The starting design is a 66-residue minibinder that lays two helices against a DUF3168 domain-containing protein from Alphaproteobacteria. All structures and outcomes here are computed predictions, not laboratory measurements.

Target: MTIEGSDIIGALLLEGADLIAVVPADRIRAGRLPEGIPLPALLVRGVSSVARQPLKRNGPVRRTDRVSVTVRADSHRDRKDIISLVRRFCAFRTGQLGGGQNVSVLSAGTGPDVNGPGDSFEKTQDFRVSWDAED

Starting design: SEELLEEALDRFVEEQFRRFLPDLRRRMRREGISPGEQEKIIRRVKENFRAFYRPQFEDQFREEFQ

The predicted pose of the binder on its target:
């Protein structure tokens, strides 16, 4: 299967020991959060994707994804602390990361404080993830 | 069947983790982590990958049986 920007972000989050201590790996999900998931939890979603074809035939395609990471937590403080951890493990990362080559991760905007299901505390941090795709 | 699901998940996780592992090893070496501790960390992170991807595979499996 071809990796996506959400796979890269997911790998960076799963590596973060301080983050995993607060949000266990089984509460970090792609696509959707199931109803009733224990909090705190993280949802990782691809928002958009663009690819730039190389000038050289058979060269790697440079792909950039916008990826959202949504924190859902039991309190304002947990939301704040967890979004800070998400930024710490993901922002400004470069190199061979999360299964991608020549990865670059940049912050791409932070959403407002909002309420989610059951008056949970949600906040979303977006990232722009670029890498050399080999498909 | 559940055996096919588990095999597909294991294969996918191995491939994804194999692509990630060089980066993880480089960071652990930079931090001075011993080889024995590196192996423990590698095992833990791989288990985290499996937990992360399993729901996606279960959703695909359920959809195919509709």
């Amino acid at each position: 299967m071809t990796i996506e920007g959400s796979d890269i972000i997911g790998a960076l989050l799963l590596e973060g020991a301080d983050l995993i201590a607060v949000v266990p790996a089984d509460r970090i999900r792609a696509g959707r959060l199931p109803e009733g998931i224990p909090l705190p939890a993280l949802l990782v979603r691809g928002v958009s994707s663009v690819a730039r074809q190389p000038l050289k035939r058979n060269g790697p395609v440079r792909r950039t994804d916008r990826v959202s990471v949504t924190v859902r937590a039991d309190s304002h403080r947990d939301r704040k602390d967890i979004i800070s951890l998400v930024r710490r493990f993901c922002a400004f990362r470069t190199g061979q990361l999360g299964g991608g080559q020549n990865v670059s991760v940049l912050s791409a905007g932070t959403g407002p404080d909002v309420n989610g299901p059951g008056d949970s505390f949600e906040k979303t941090q977006d990232f722009r993830v670029s890498w050399d795709a080999e498909d | 069947s559940e055996e096919l699901l588990e095999e597909a998940l294991d294969r996918f996780v191995e491939e994804q983790f194999r692509r990630f592992l060089p980066d993880l090893r480089r960071r652990m070496r930079r931090e001075g982590i011993s080889p024995g501790e590196q192996e423990k960390i590698i095992r833990r992170v791989k288990e985290n990958f499996r937990a992360f991807y399993r729901p996606q595979f279960e959703d695909q499996f359920r959809e195919e049986f509709q």

On binder helix 1, F20 rests against target A11, E15 and G98, and R27 forms a salt bridge with target E15. On helix 2, F49 covers target A11 and L14, while F52 sits between a target helix (G10, L14) and the neighbouring strands (I28, R29, A30, V44). Binder Y53 hydrogen-bonds to target D7, and binder D59 pairs with target R32. Each trial modifies the parent, meaning the best design so far.

## Trial 1: Positions 49, 52 and 62

F49L/F52V/R62S ranks lower than the parent, with no reliably predicted pose. Both phenylalanines around target L14 shrink, and a positive charge near target R32 disappears. Lost nonpolar packing may outweigh any relief from repulsion.

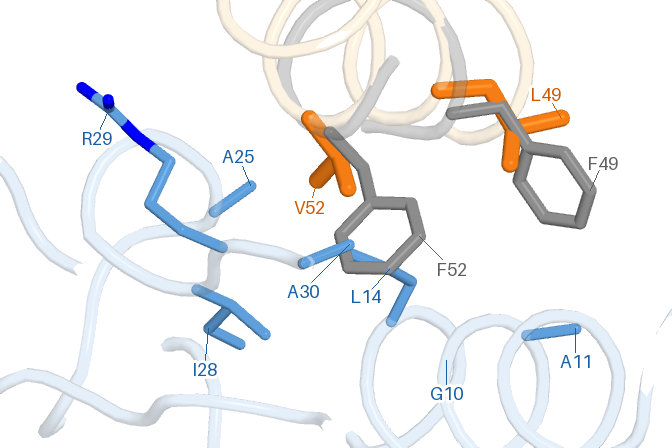
F52V and F49L overlaid on the parent's pose, with old side chains gray, new ones orange, and target residues including A11, L14 and I28 blue. In every panel, a dashed line is a polar contact in that particular model; the discussion ignores those that don't recur across predictions.

## Trial 2: Position 23

D23I is expected to reduce affinity. The aspartate touches target Q96 and L97 but lies near the like-charged target E15. Isoleucine removes that charge, yet the binder's placement becomes uncertain, suggesting that a branched, nonpolar side chain suits this loop poorly.

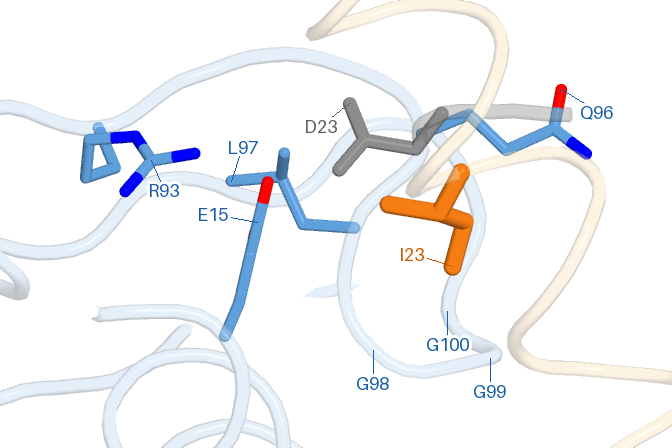
D23I overlaid on the parent's pose, beside target E15, Q96 and L97.

## Trial 3: Positions 27 and 48

R27Y/N48V comes out behind in the prediction, without a dependable pose. Tyrosine cannot reproduce the salt bridge to target E15, and valine's side chain cannot replace asparagine's hydrogen bond to the target L14 backbone. Either loss could contribute.

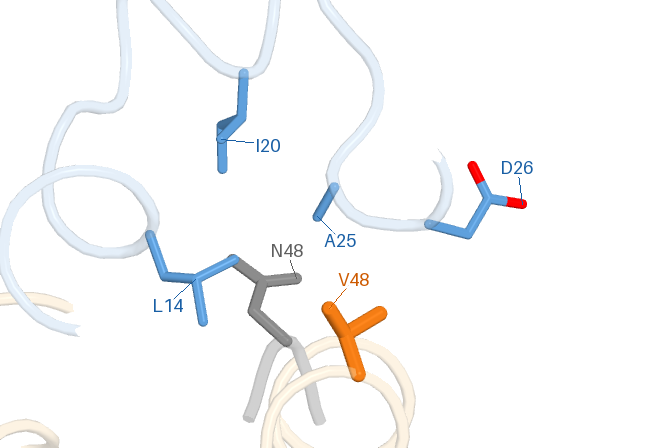
N48V beside target L14, A25 and D26.

## Trial 4: Positions 52 and 53

With F52V/Y53F, the design ranks lower. Valine offers less surface to the site between target L14 and A30, and phenylalanine lacks the hydroxyl with which tyrosine bonds to target D7. Both are plausible costs, although the new contacts are uncertain.

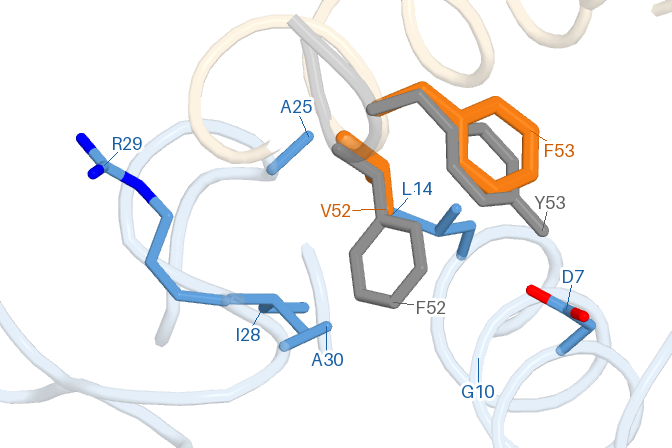
F52V and Y53F overlaid on the parent's pose, near target D7, L14 and A30.

## Trial 5: Positions 20, 23 and 27

The prediction puts F20M/D23Y/R27Y behind the parent and settles on no clear pose. Together, the substitutions remove the ring lying on target A11 and the salt bridge to target E15, while two tyrosines may crowd the neighbouring loop.

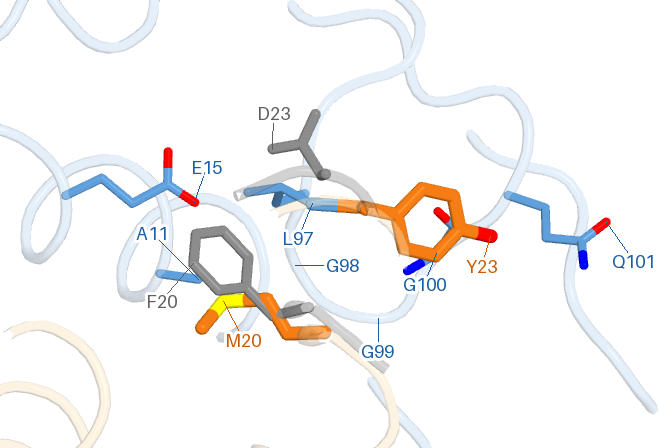
D23Y and F20M beside target A11, E15 and the L97–Q101 loop.

## Trial 6: Positions 20, 48 and 52

F20N/N48V/F52V ranks lower and cannot be placed with confidence. Each helix loses an aromatic contact, and the side-chain hydrogen bond to target L14 goes too, probably leaving too little to hold the target helix.

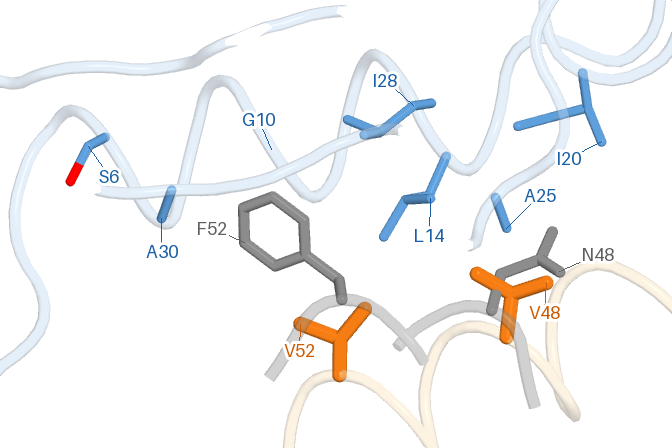
F52V and N48V near target L14, A25 and I28.

## Trial 7: Positions 12 and 22

Reduced affinity is expected for F12I/P22E. In the parent, F12 touches target M1, while P22 has no lasting contact. The variant's pose is uncertain, and these sparse contacts do not explain the result.

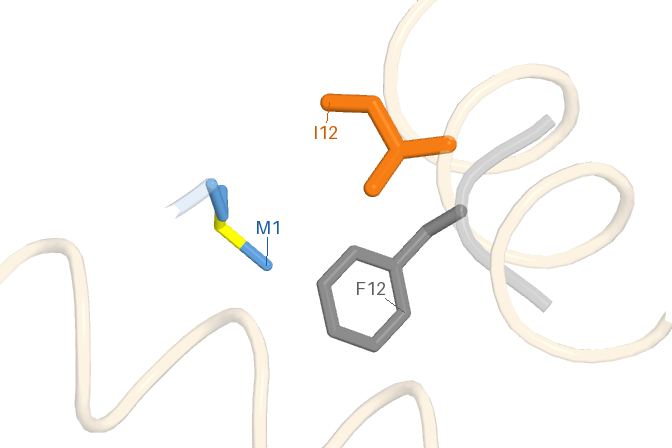
F12I overlaid on the parent's pose, next to target M1.

## Trial 8: Positions 16 and 19

Q16R/R19L is expected to enhance affinity greatly and becomes the parent. Both original residues only graze the target. The new R16 forms a salt bridge with target D7, lies against M1 and I3, and hydrogen-bonds to the T2 backbone. Binder L19 also meets target M1, and binder V45 gains contact with target E15.

The pair probably works by placing a positive charge within reach of an acid and a nonpolar side chain beside a methionine, though neither substitution is tested alone.

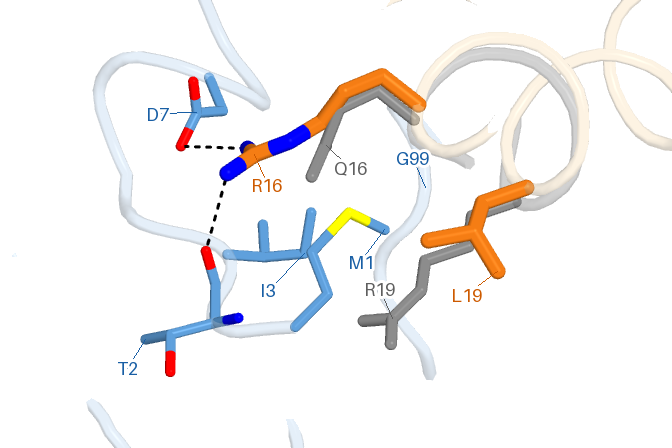
Q16R and R19L beside target M1, T2, I3 and D7.

## Trial 9: Position 63

E63D leaves the ranking essentially unchanged and is not kept. Neither acid makes steady contact with the target, so shortening the side chain has little to disturb.

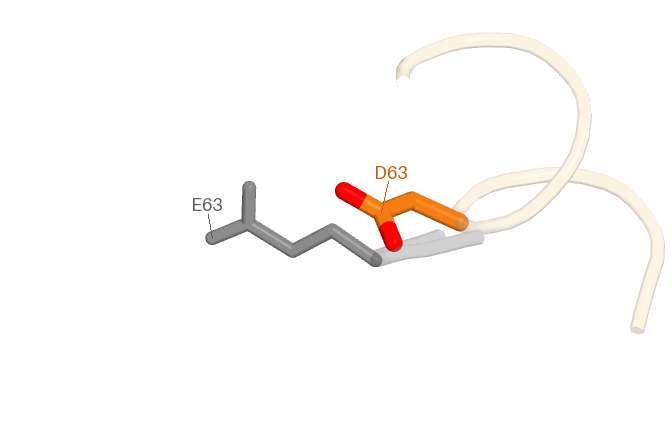
E63D, with no target residue close enough to draw.

## Trial 10: Position 23

D23Q ranks higher and is carried forward. Glutamine retains the contacts with target Q96 and L97, adds G99, and hydrogen-bonds to the backbone of G98, G99 and G100. Elsewhere, binder F20 reaches target G99, while binder R16 loses its bond to target T2.

Like isoleucine in trial 2, glutamine removes the charge near target E15, but its amide can also donate and accept hydrogen bonds. That likely suits a glycine-rich loop, where backbone groups are accessible.

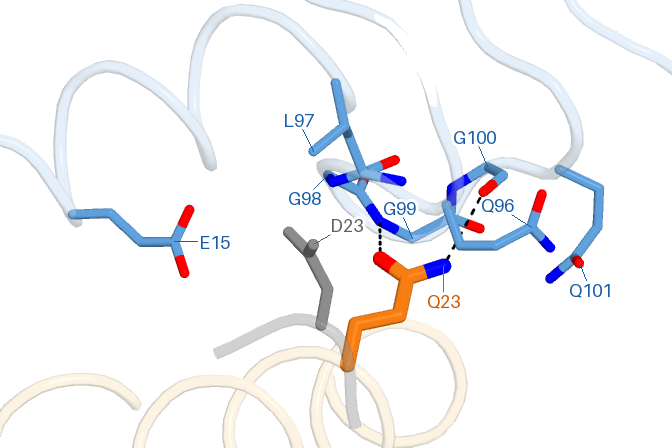
D23Q beside target E15 and the Q96–Q101 loop.

## Trial 11: Positions 53, 55 and 56

Y53H/P55W/Q56D comes out far behind in the prediction. H53 keeps the hydrogen bond to target D7 but loses the packing, and W55 touches the same residues as proline did. D56 loses both packing and a backbone hydrogen bond with target A30. The unchanged binder F49 also leaves target A11 and L14, suggesting that helix 2 sits less snugly overall.

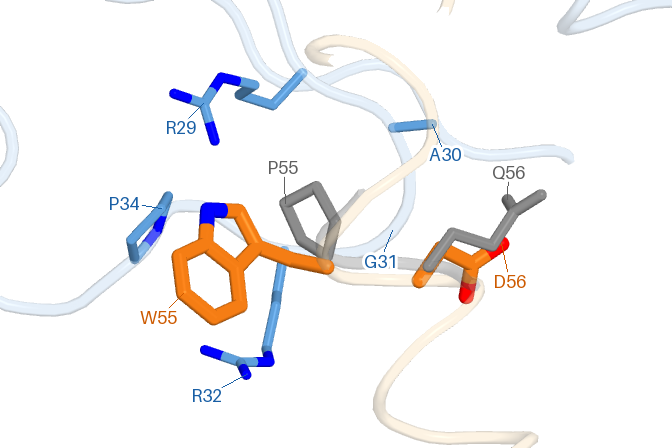
P55W and Q56D near target R29, A30, R32 and P34.

## Trial 12: Positions 5, 45 and 47

L5F/V45M/E47R comes out ahead in the prediction, and all three substitutions pass into the parent. Whereas V45 has no steady contact at this stage, the longer, flexible methionine reaches target L14 and E15. Binder R16 also gains packing against target D7. Positions 5 and 47 make no lasting contact before or after, so added packing is a plausible explanation, but the individual effects are not separated.

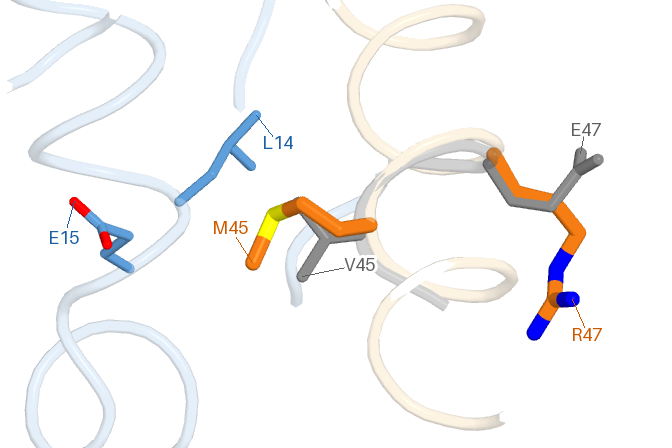
V45M and E47R with target L14 and E15.

## Trial 13: Positions 20, 52 and 56

F20D/F52D/Q56M is expected to reduce affinity sharply, and no trustworthy pose emerges. Two well-packed rings become short acids, one near target E15 and the other in a largely nonpolar site, where burying a charge is probably costly. The effect of methionine beside target A30 cannot be distinguished.

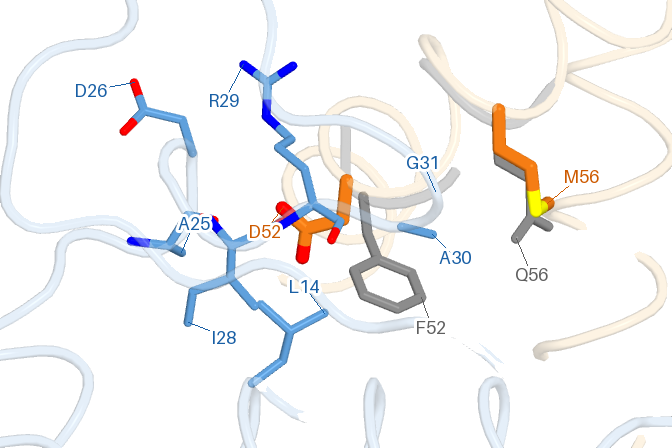
F52D and Q56M overlaid on the parent's pose, near target L14, I28 and A30.

## Trial 14: Positions 45 and 59

M45V/D59W ranks lower. Valine gives up methionine's contacts with target L14 and E15, and tryptophan gives up aspartate's salt bridge and packing with target R32. Neither finds a steady new partner, so the losses appear to go uncompensated.

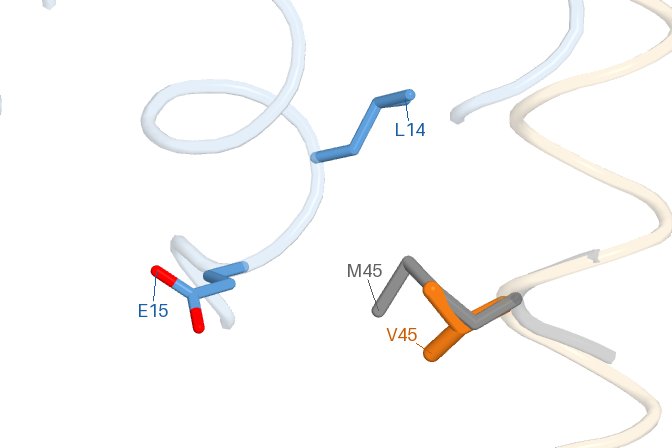
M45V beside target L14 and E15.

## Trial 15: Positions 16, 23 and 52

The ranking is far lower for R16Q/Q23D/F52W. The two reversions remove the salt bridge to target D7 and the hydrogen bonds to the glycine-rich loop. W52 touches the same residues as phenylalanine but lacks its backbone bond to target A30. Binder L19 and P55 lose contacts too, although F12 and N48 regain some. Because the reversions could account for the decline, tryptophan's own effect remains unknown.

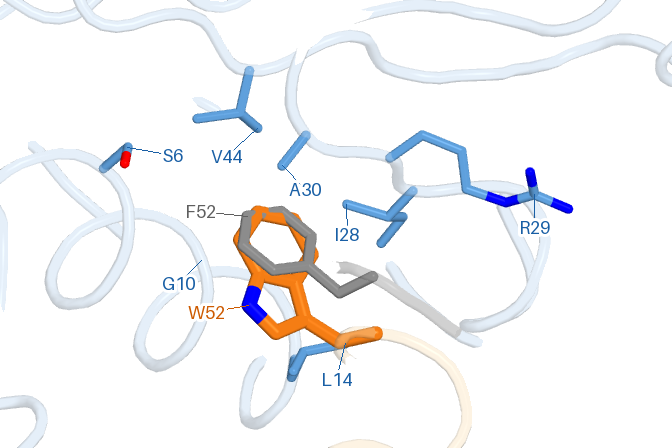
F52W among target G10, L14, I28, A30 and V44.

## Trial 16: Positions 26, 56 and 58

R26A/Q56H/E58A comes out about level in the prediction, and the parent stays. Binder R26 only brushes target Q96, so alanine loses little there. H56 lets go of target G31 but preserves the backbone bond to A30. Binder E58's salt bridge to target R32 seems dispensable, perhaps because binder D59 also pairs with that arginine.

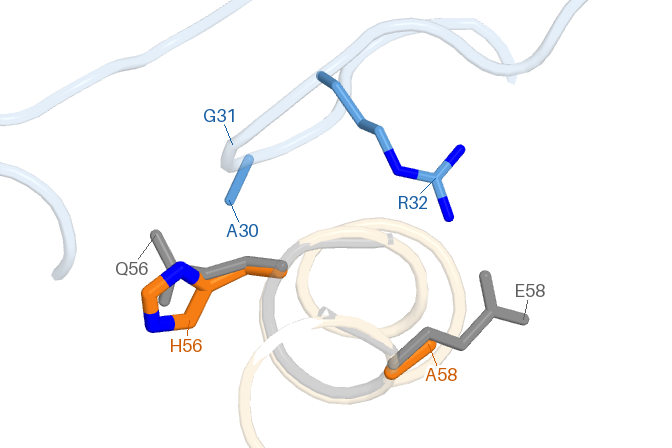
Q56H and E58A beside target A30, G31 and R32.

## Trial 17: Positions 19 and 56

L19P/Q56L is expected to leave affinity about the same and is not adopted. P19 still touches target M1 and G99, and L56 keeps glutamine's contacts with target A30 and G31. The hydrogen bond to A30 joins two backbones, which may explain why several side chains serve.

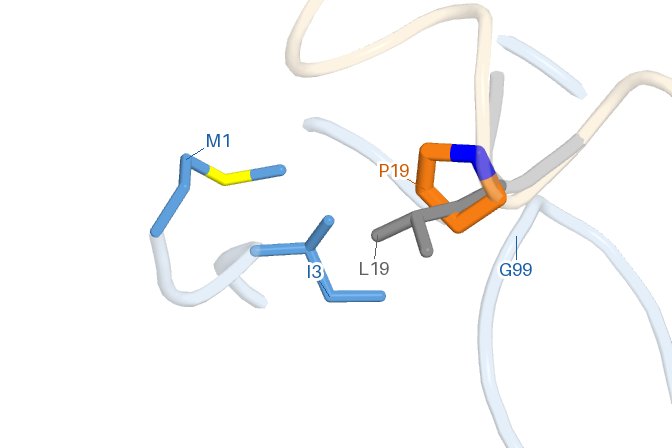
L19P beside target M1, I3 and G99.

## The resulting design and its interface

The best design is that of trial 12, carrying L5F/Q16R/R19L/D23Q/V45M/E47R. It ranks far higher than the starting design, and its interface is predicted with confidence.

Final design: SEELFEEALDRFVEERFRLFLPQLRRRMRREGISPGEQEKIIRRMKRNFRAFYRPQFEDQFREEFQ

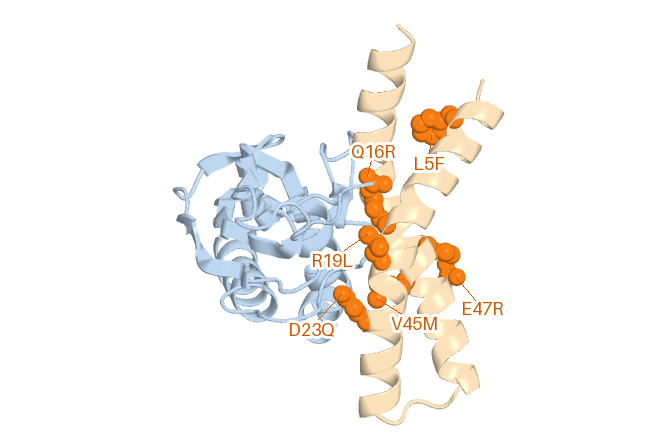
The final complex, with the target pale blue, the binder pale orange, and side chains that differ from the start as orange spheres.

The predictions favor a nonpolar centre on the binder: F20 and F49 over target A11, F52 between the target's helix and strands, and a long side chain such as M45 reaching target L14. Around it, they favor matched polar partners: binder R16 and Y53 for target D7, binder R27 for target E15, binder D59 for target R32, and the neutral amide of Q23 for the target's G98–G100 backbone. Binder positions 19, 26, 56, 58 and 63 tolerate some variation.

The predictions disfavor aspartate or isoleucine at binder position 23. On the evidence of combined substitutions, they also argue against shrinking or charging the central phenylalanines, disturbing the backbone bonds to target A30, and leaving target D7, E15 or R32 short of oppositely charged partners.